# Swapping side chains in a minibinder for an archaeal flavodoxin-like protein

The target is a flavodoxin-like domain-containing protein from an Asgard group archaeon. Its binding site combines loops and strand residues with helices rich in aromatic and other nonpolar side chains.

Target sequence: MLNLKVLVAYSTRTNNTKIIAEAIYGEIEFKKEIRKIEELDNLDGYELIFFGFPIESYGPNQEVKDFLKEHSANKKIALFITHGSPEYSDFLAPWLEESKKCLDGSTELLGLFNCQGDVAQFVIDSMSKSDSPTLRYFAQESSKIKGQPDETRINKAKDFANEILNKVI

Starting binder, a 71-residue helical miniprotein: MTELEEKAIKKLRDEGPEYSEDIARIQYAVIDAYESGVSEEKAEKVLKKGLDALGEILEEAVEEELEKMKQ

A model of the two together, with the target as the first chain:
């Protein structure tokens, strides 16, 4: 019988990733912690790490990249990634692959979850006032995804958490 | 906006995923500015400048798509 200690580690800028991190955290019935990566010196002392971040520049931001490069070796990691695209988009695969490349070669990647999140309102507002008719149209499309991640995405994140936990127990 | 223009824009949205990521990049650049203590005025300039540049790129892409549709 394993005595697991589980970490939910995340970086969040506009709250999308935090929502998913909290959903995963709530599913864990083992000893657990939830931390922003700024609060961590490393990933030591955990048998399983859920690690999450938003796509910021066709992949994770530089702080996330550096943290994973330095601290992911010999860890068991499950990724959860938020973005602005529908989950079935063929365009996501390269961005998700860039995220996996941030892991050390010795990392055991147990799985990857991704979901749609919101664009910040101040951006939508500014796009809606743009001289570009195309950006104004995109502002309307971005408004349609307000409320993401929704309950469906939250429930899928919980299913993911249970799937990953089953792999290590 | 014409019906043909709307078709071109929808095609760019559906076939040009990098534009939604470009919007995200602008968003995070502005958030970085706010968090680093740059004035609200400068952060708003970053947002406007980024969106103006993206808007110009998008309008050029729409014009190219419209030309294809006329052939």
């Amino acid at each position: 019988m394993l005595n697991l200690k589980v970490l939910v580690a995340y970086s969040t800028r506009t709250n999308n990733t935090k929502i998913i991190a909290e959903a995963i955290y709530g599913e864990i019935e083992f000893k657990k912690e939830i931390r922003k990566i700024e609060e961590l010196d490393n990933l030591d002392g955990y048998e399983l790490i859920f690690f999450g971040f938003p796509i910021e520049s066709y992949g994770p931001n530089q702080e996330v990249k550096d943290f994973l490069k330095e601290h992911s070796a010999n860890k068991k990691i499950a990724l959860f990634i938020t973005h602005g695209s529908p989950e079935y988009s063929d365009f996501l695969a390269p961005w998700l692959e860039e995220s996996k490349k941030c892991l050390d070669g010795s990392t055991e990647l147990l799985g990857l979850f991704n979901c749609q999140g919101d664009v910040a309102q101040f951006v939508i507002d500014s796009m809606s006032k743009s001289d570009s008719p195309t950006l104004r149209y995109f502002a309307q499309e971005s408004s349609k995804i307000k409320g993401q991640p929704d309950e469906t995405r939250i429930n899928k994140a919980k299913d993911f958490a249970n799937e990953i936990l089953n792999k290590v127990i | 906006m014409t019906e043909l223009e709307e078709k071109a824009i929808k095609k760019l949205r559906d076939e040009g995923p990098e534009y939604s990521e470009d919007i995200a990049r602008i968003q995070y650049a502005v958030i970085d500015a706010y968090e680093s203590g740059v004035s609200e005025e400068k952060a708003e300039k970053v947002l406007k400048k980024g969106l103006d540049a993206l808007g110009e790129i998008l309008e050029e892409a729409v014009e190219e798509e419209l030309e294809k549709m006329k052939q």

Every structure and effect on binding described here comes from computation, with no experiment behind it. Each design is compared with its parent, the best binder so far.

## E6D and D32G

Q: What follows from shortening two acidic side chains?

A: A large predicted loss. D6 no longer reaches target Y137, and G32 cannot form a salt bridge with target R13. Glycine may also loosen the binder's second helix.

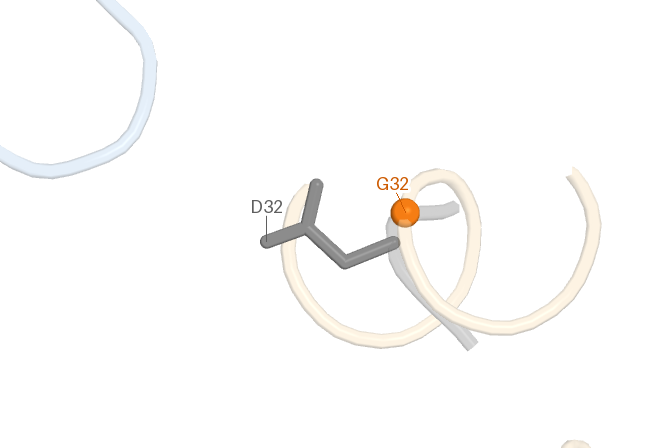
D32G, with the parent laid onto the new pose, old side chain gray and new residue orange; target residues, otherwise blue, are too distant to appear. Here and below, any dashes link polar atoms that lie close in one sampled model; the description keeps to bonds found in a majority of the models.

## S20E and A24L

Q: How does the binder fare with two small residues enlarged?

A: Predicted affinity is essentially unchanged, so the parent stays. L24 reaches target H83, G84 and V119, while E20, like the serine, only grazes the surface. Binder R13 loses its salt bridge to target E141, possibly offsetting the added packing.

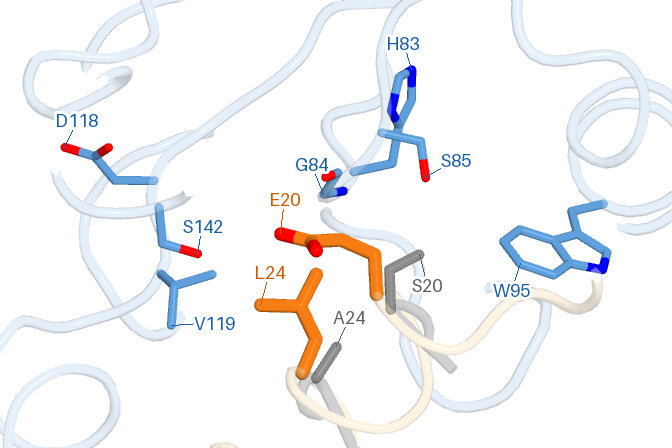
A24L and S20E near target H83, G84, S85 and V119.

## I31V and D32E

Q: Do two conservative swaps matter?

A: They are expected to reduce affinity. V31 loses isoleucine's contact with target F122, and binder positions 32 and 35 both lose salt bridges to target R13. Keeping the charge does not guarantee keeping the pairing.

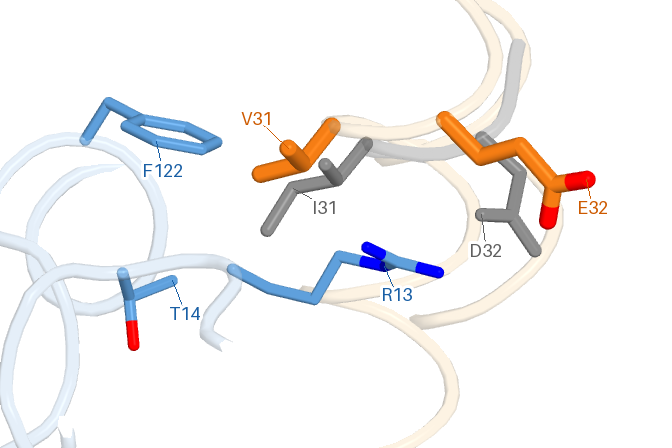
I31V and D32E beside target R13, T14 and F122.

## R13Y and E21Q

Q: What if two charged residues become neutral?

A: The design scores about level with the parent, which is retained. Y13 lies against target Y137, F138 and E141 without arginine's hydrogen bond or salt bridge. Q21 adds a hydrogen bond to the target I55 backbone, so the changes may cancel.

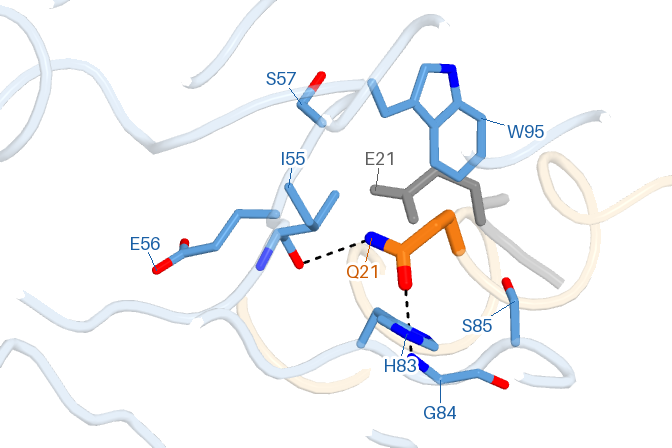
E21Q near target I55 and W95.

## R25E, G55N and E59G

Q: How does a charge reversal fare alongside two third-helix swaps?

A: Predicted affinity is lower. E25 and N55 gain hydrogen bonds to target S57 and S132, respectively, but position 25 leaves target Y58. G59 gives up glutamate's bonds to target S132 and T134, which may outweigh the additions.

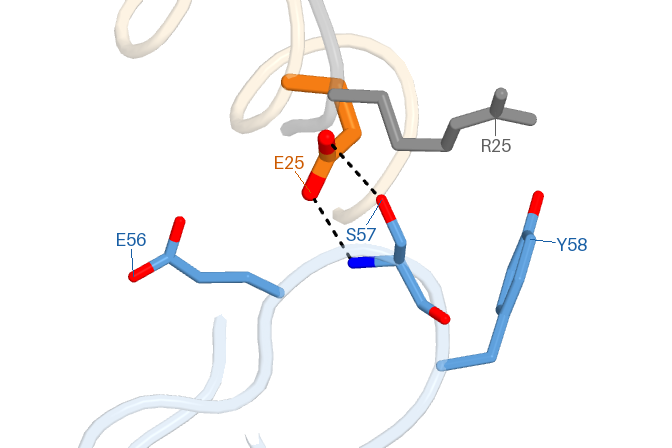
R25E beside target E56, S57 and Y58.

## E15G and E59D

Q: What comes of trimming two glutamates?

A: A predicted loss, which the contacts do not readily explain. D59 keeps glutamate's interactions with target S132, P133 and T134, and G15 loses only a marginal contact with target F91.

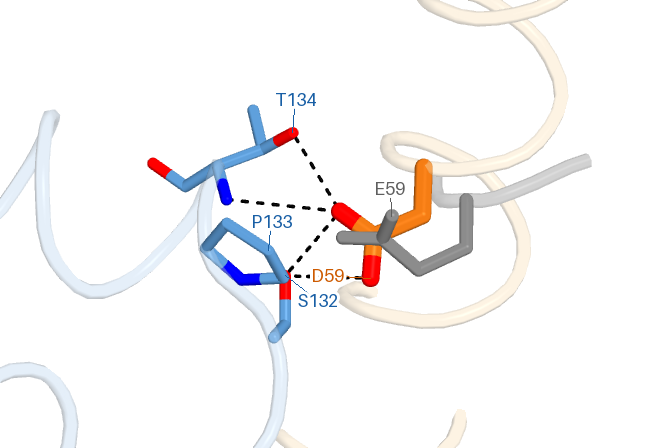
E59D beside target S132, P133 and T134.

## Y19E and Q27R

Q: What happens when the second helix gains two charged residues?

A: The design is far less likely to bind, by the model, and cannot be placed reliably. The parent's Q27 hydrogen-bonds to the target A120 backbone, while its Y19 skims target F138. Arginine may fit poorly, but either swap could be responsible.

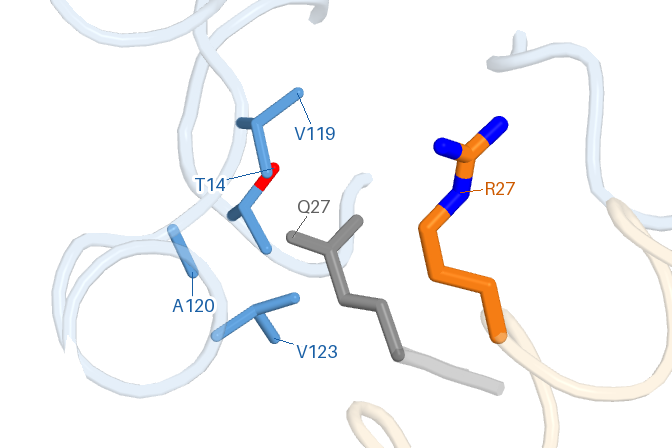
Q27R, laid onto the parent's pose, near target T14, V119, A120 and V123.

## L54V and G55F

Q: How does shifting bulk along the third helix turn out?

A: It scores far below the parent, with no dependable binding arrangement. Binder L54 and G55 originally just brush target L135. A phenyl ring at 55 might crowd that spot, though this is conjecture.

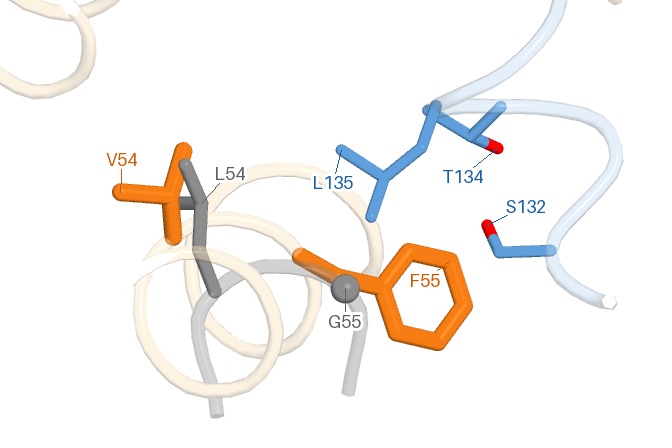
G55F and L54V with target S132, T134 and L135.

## E21R and I31A

Q: What does reversing one charge and shrinking an isoleucine do?

A: Predicted affinity is much lower. R21 hydrogen-bonds to target Y58 but leaves W95, and A31 falls short of target F122. Losing packing against these rings plausibly costs more than the new bond supplies.

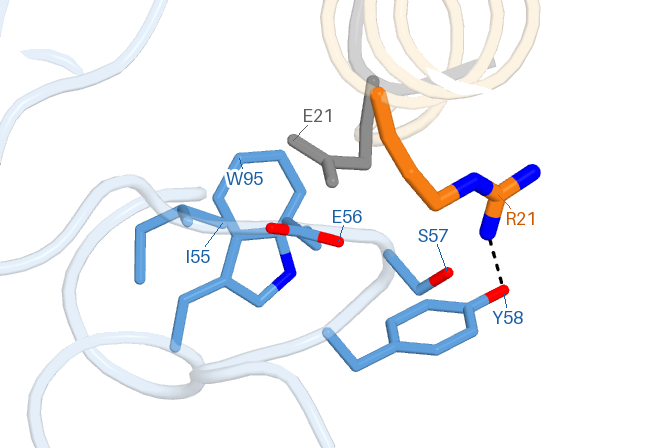
E21R near target S57, Y58 and W95.

## S20R and E21M

Q: How do neighboring arginine and methionine fare?

A: They give a predicted gain, making this the new parent. R20 reaches farther than serine, bonding to the target G84 backbone and resting against S85 and P86. M21 keeps target W95 and adds I55, S57 and Y58, suggesting that a flexible nonpolar chain suits this partly aromatic patch. Neither swap is tested alone.

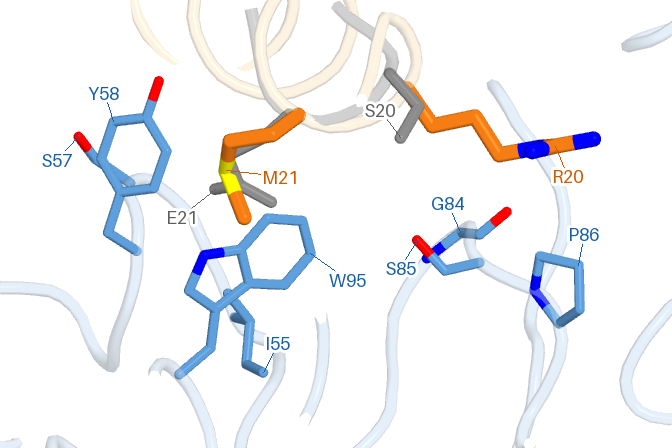
E21M and S20R among target I55, Y58, G84, P86 and W95.

## R13Y, A24M and I31L

Q: What results from this more hydrophobic combination?

A: Predicted affinity is higher, and all three swaps carry forward. M24 packs against target G84 and V119, and L31 against target R13 and F122, where their predecessors made only glancing contacts. Y13 trades arginine's polar bonds for packing against target E141, keeping F138. Better surface fit may explain the joint result.

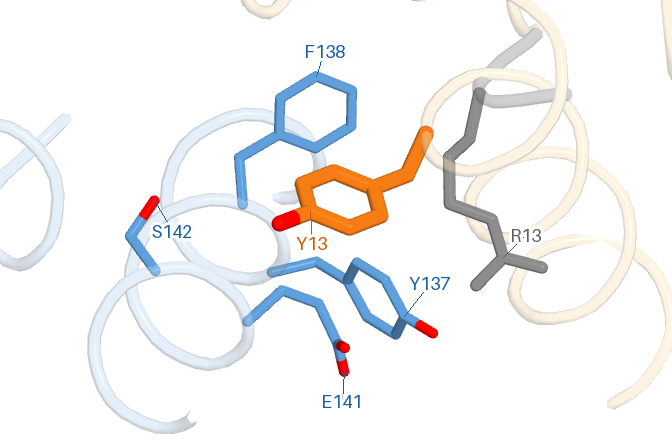
R13Y beside target Y137, F138, E141 and S142.

## R20S and Y28W

Q: What if serine returns and an aromatic ring grows?

A: The predicted loss is large. S20 gives up arginine's contact with target P86 and its hydrogen bond, which in this parent goes to target Q116. W28 keeps tyrosine's partners, so suspicion falls on position 20, although tryptophan's bulk could contribute.

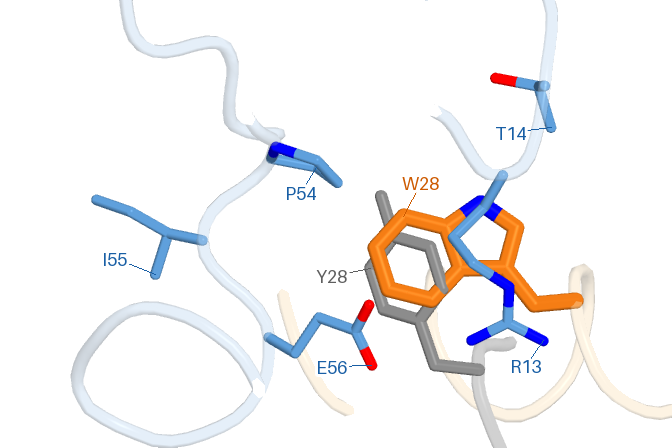
Y28W near target R13, P54 and E56.

## I9M and G16H

Q: What do a first-helix swap and a loop swap do together?

A: They are expected to enhance affinity, and both join the parent. M9 keeps target T134 and Y137 and exchanges F138 for P133, while binder L12 picks up target F138. H16, like glycine, makes no lasting contact, so any contribution is probably indirect.

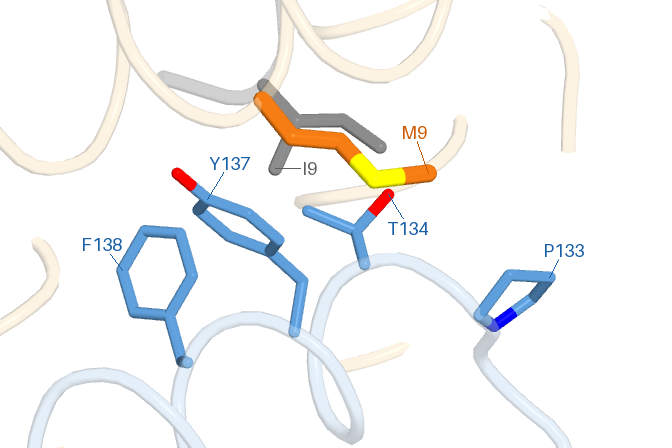
I9M beside target P133, T134, Y137 and F138.

## E18K and Q27K

Q: How does the binder respond to two lysines?

A: It scores far below the parent. K18 still meets target F91, but K27 loses glutamine's hydrogen bond to the target A120 backbone. Placing a charge beside nonpolar target F122 and V123 may add to the cost.

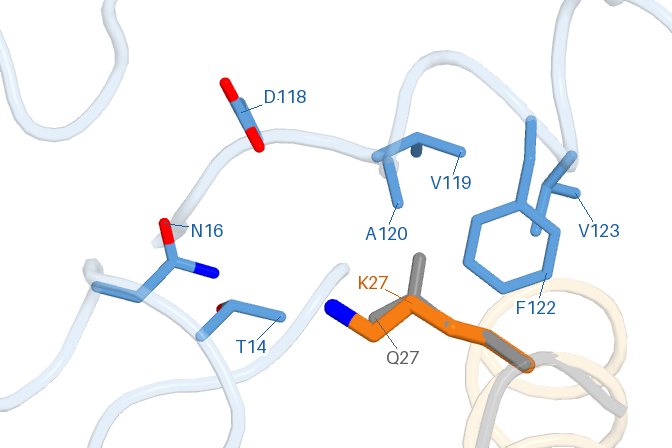
Q27K near target A120, F122 and V123.

## Q27S and E59I

Q: What about a small polar residue at 27 and a nonpolar one at 59?

A: Binding becomes far less likely, by the model. S27 loses the bond to target A120, and I59 cannot replace glutamate's bonds to target S132 and T134. Two likely anchors disappear together.

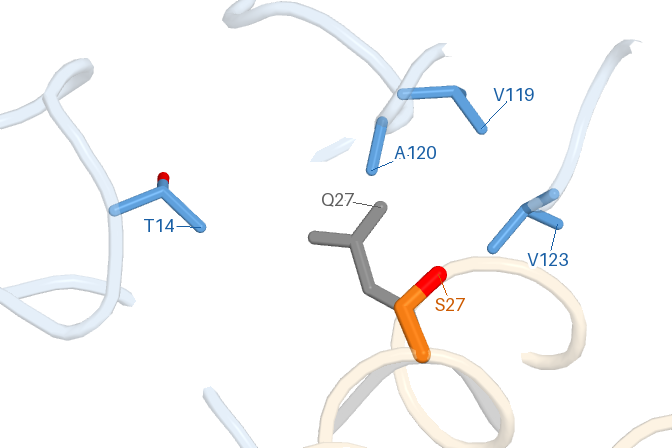
Q27S near target V119, A120 and V123.

## M9R and Y13L

Q: How do arginine and leucine fare on the first helix?

A: Predicted affinity is lower. R9 adds a hydrogen bond to target T134, and L13 keeps tyrosine's partners while adding target Y137. However, binder K10, L12 and R20 lose contact with target Y137, F138 and P86, respectively, which may account for the drop.

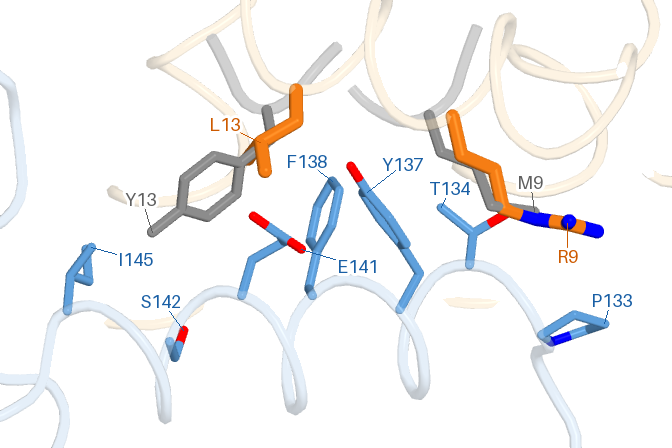
M9R and Y13L near target T134, Y137, F138 and E141.

## What this target wants from a binder

The best design carries I9M, R13Y, G16H, S20R, E21M, A24M and I31L, and its predicted affinity is far higher than the starting binder's.

Final sequence: MTELEEKAMKKLYDEHPEYRMDIMRIQYAVLDAYESGVSEEKAEKVLKKGLDALGEILEEAVEEELEKMKQ

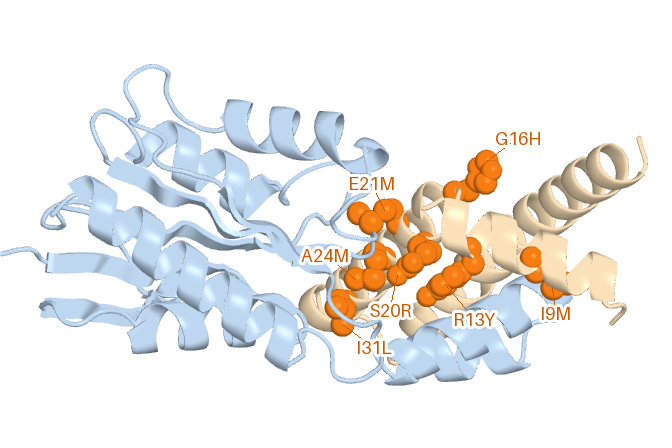
The final complex, with the target pale blue, the binder pale orange and side chains that differ from the start as orange spheres.

The predictions favor broad nonpolar packing. On the binder's second helix, that means methionine at 21 against target I55 and W95, methionine at 24 against target V119, and leucine at 31 against target F122. Binder M9, L12, Y13, L51 and L58 cover the target helix bearing L135, Y137 and F138.

They also favor well-placed polar groups: arginine at 20 for target G84 and Q116, glutamine at 27 for the target A120 backbone, aspartate at 32 and glutamate at 35 for target R13, and glutamate at 59 for target S132 and T134.

Predicted losses argue against replacing binder Q27, D32 or E59, shrinking positions 20 or 31, or putting arginine at 21 or a bulky ring at 55. Because the swaps come in groups, each preference at a single position remains an inference.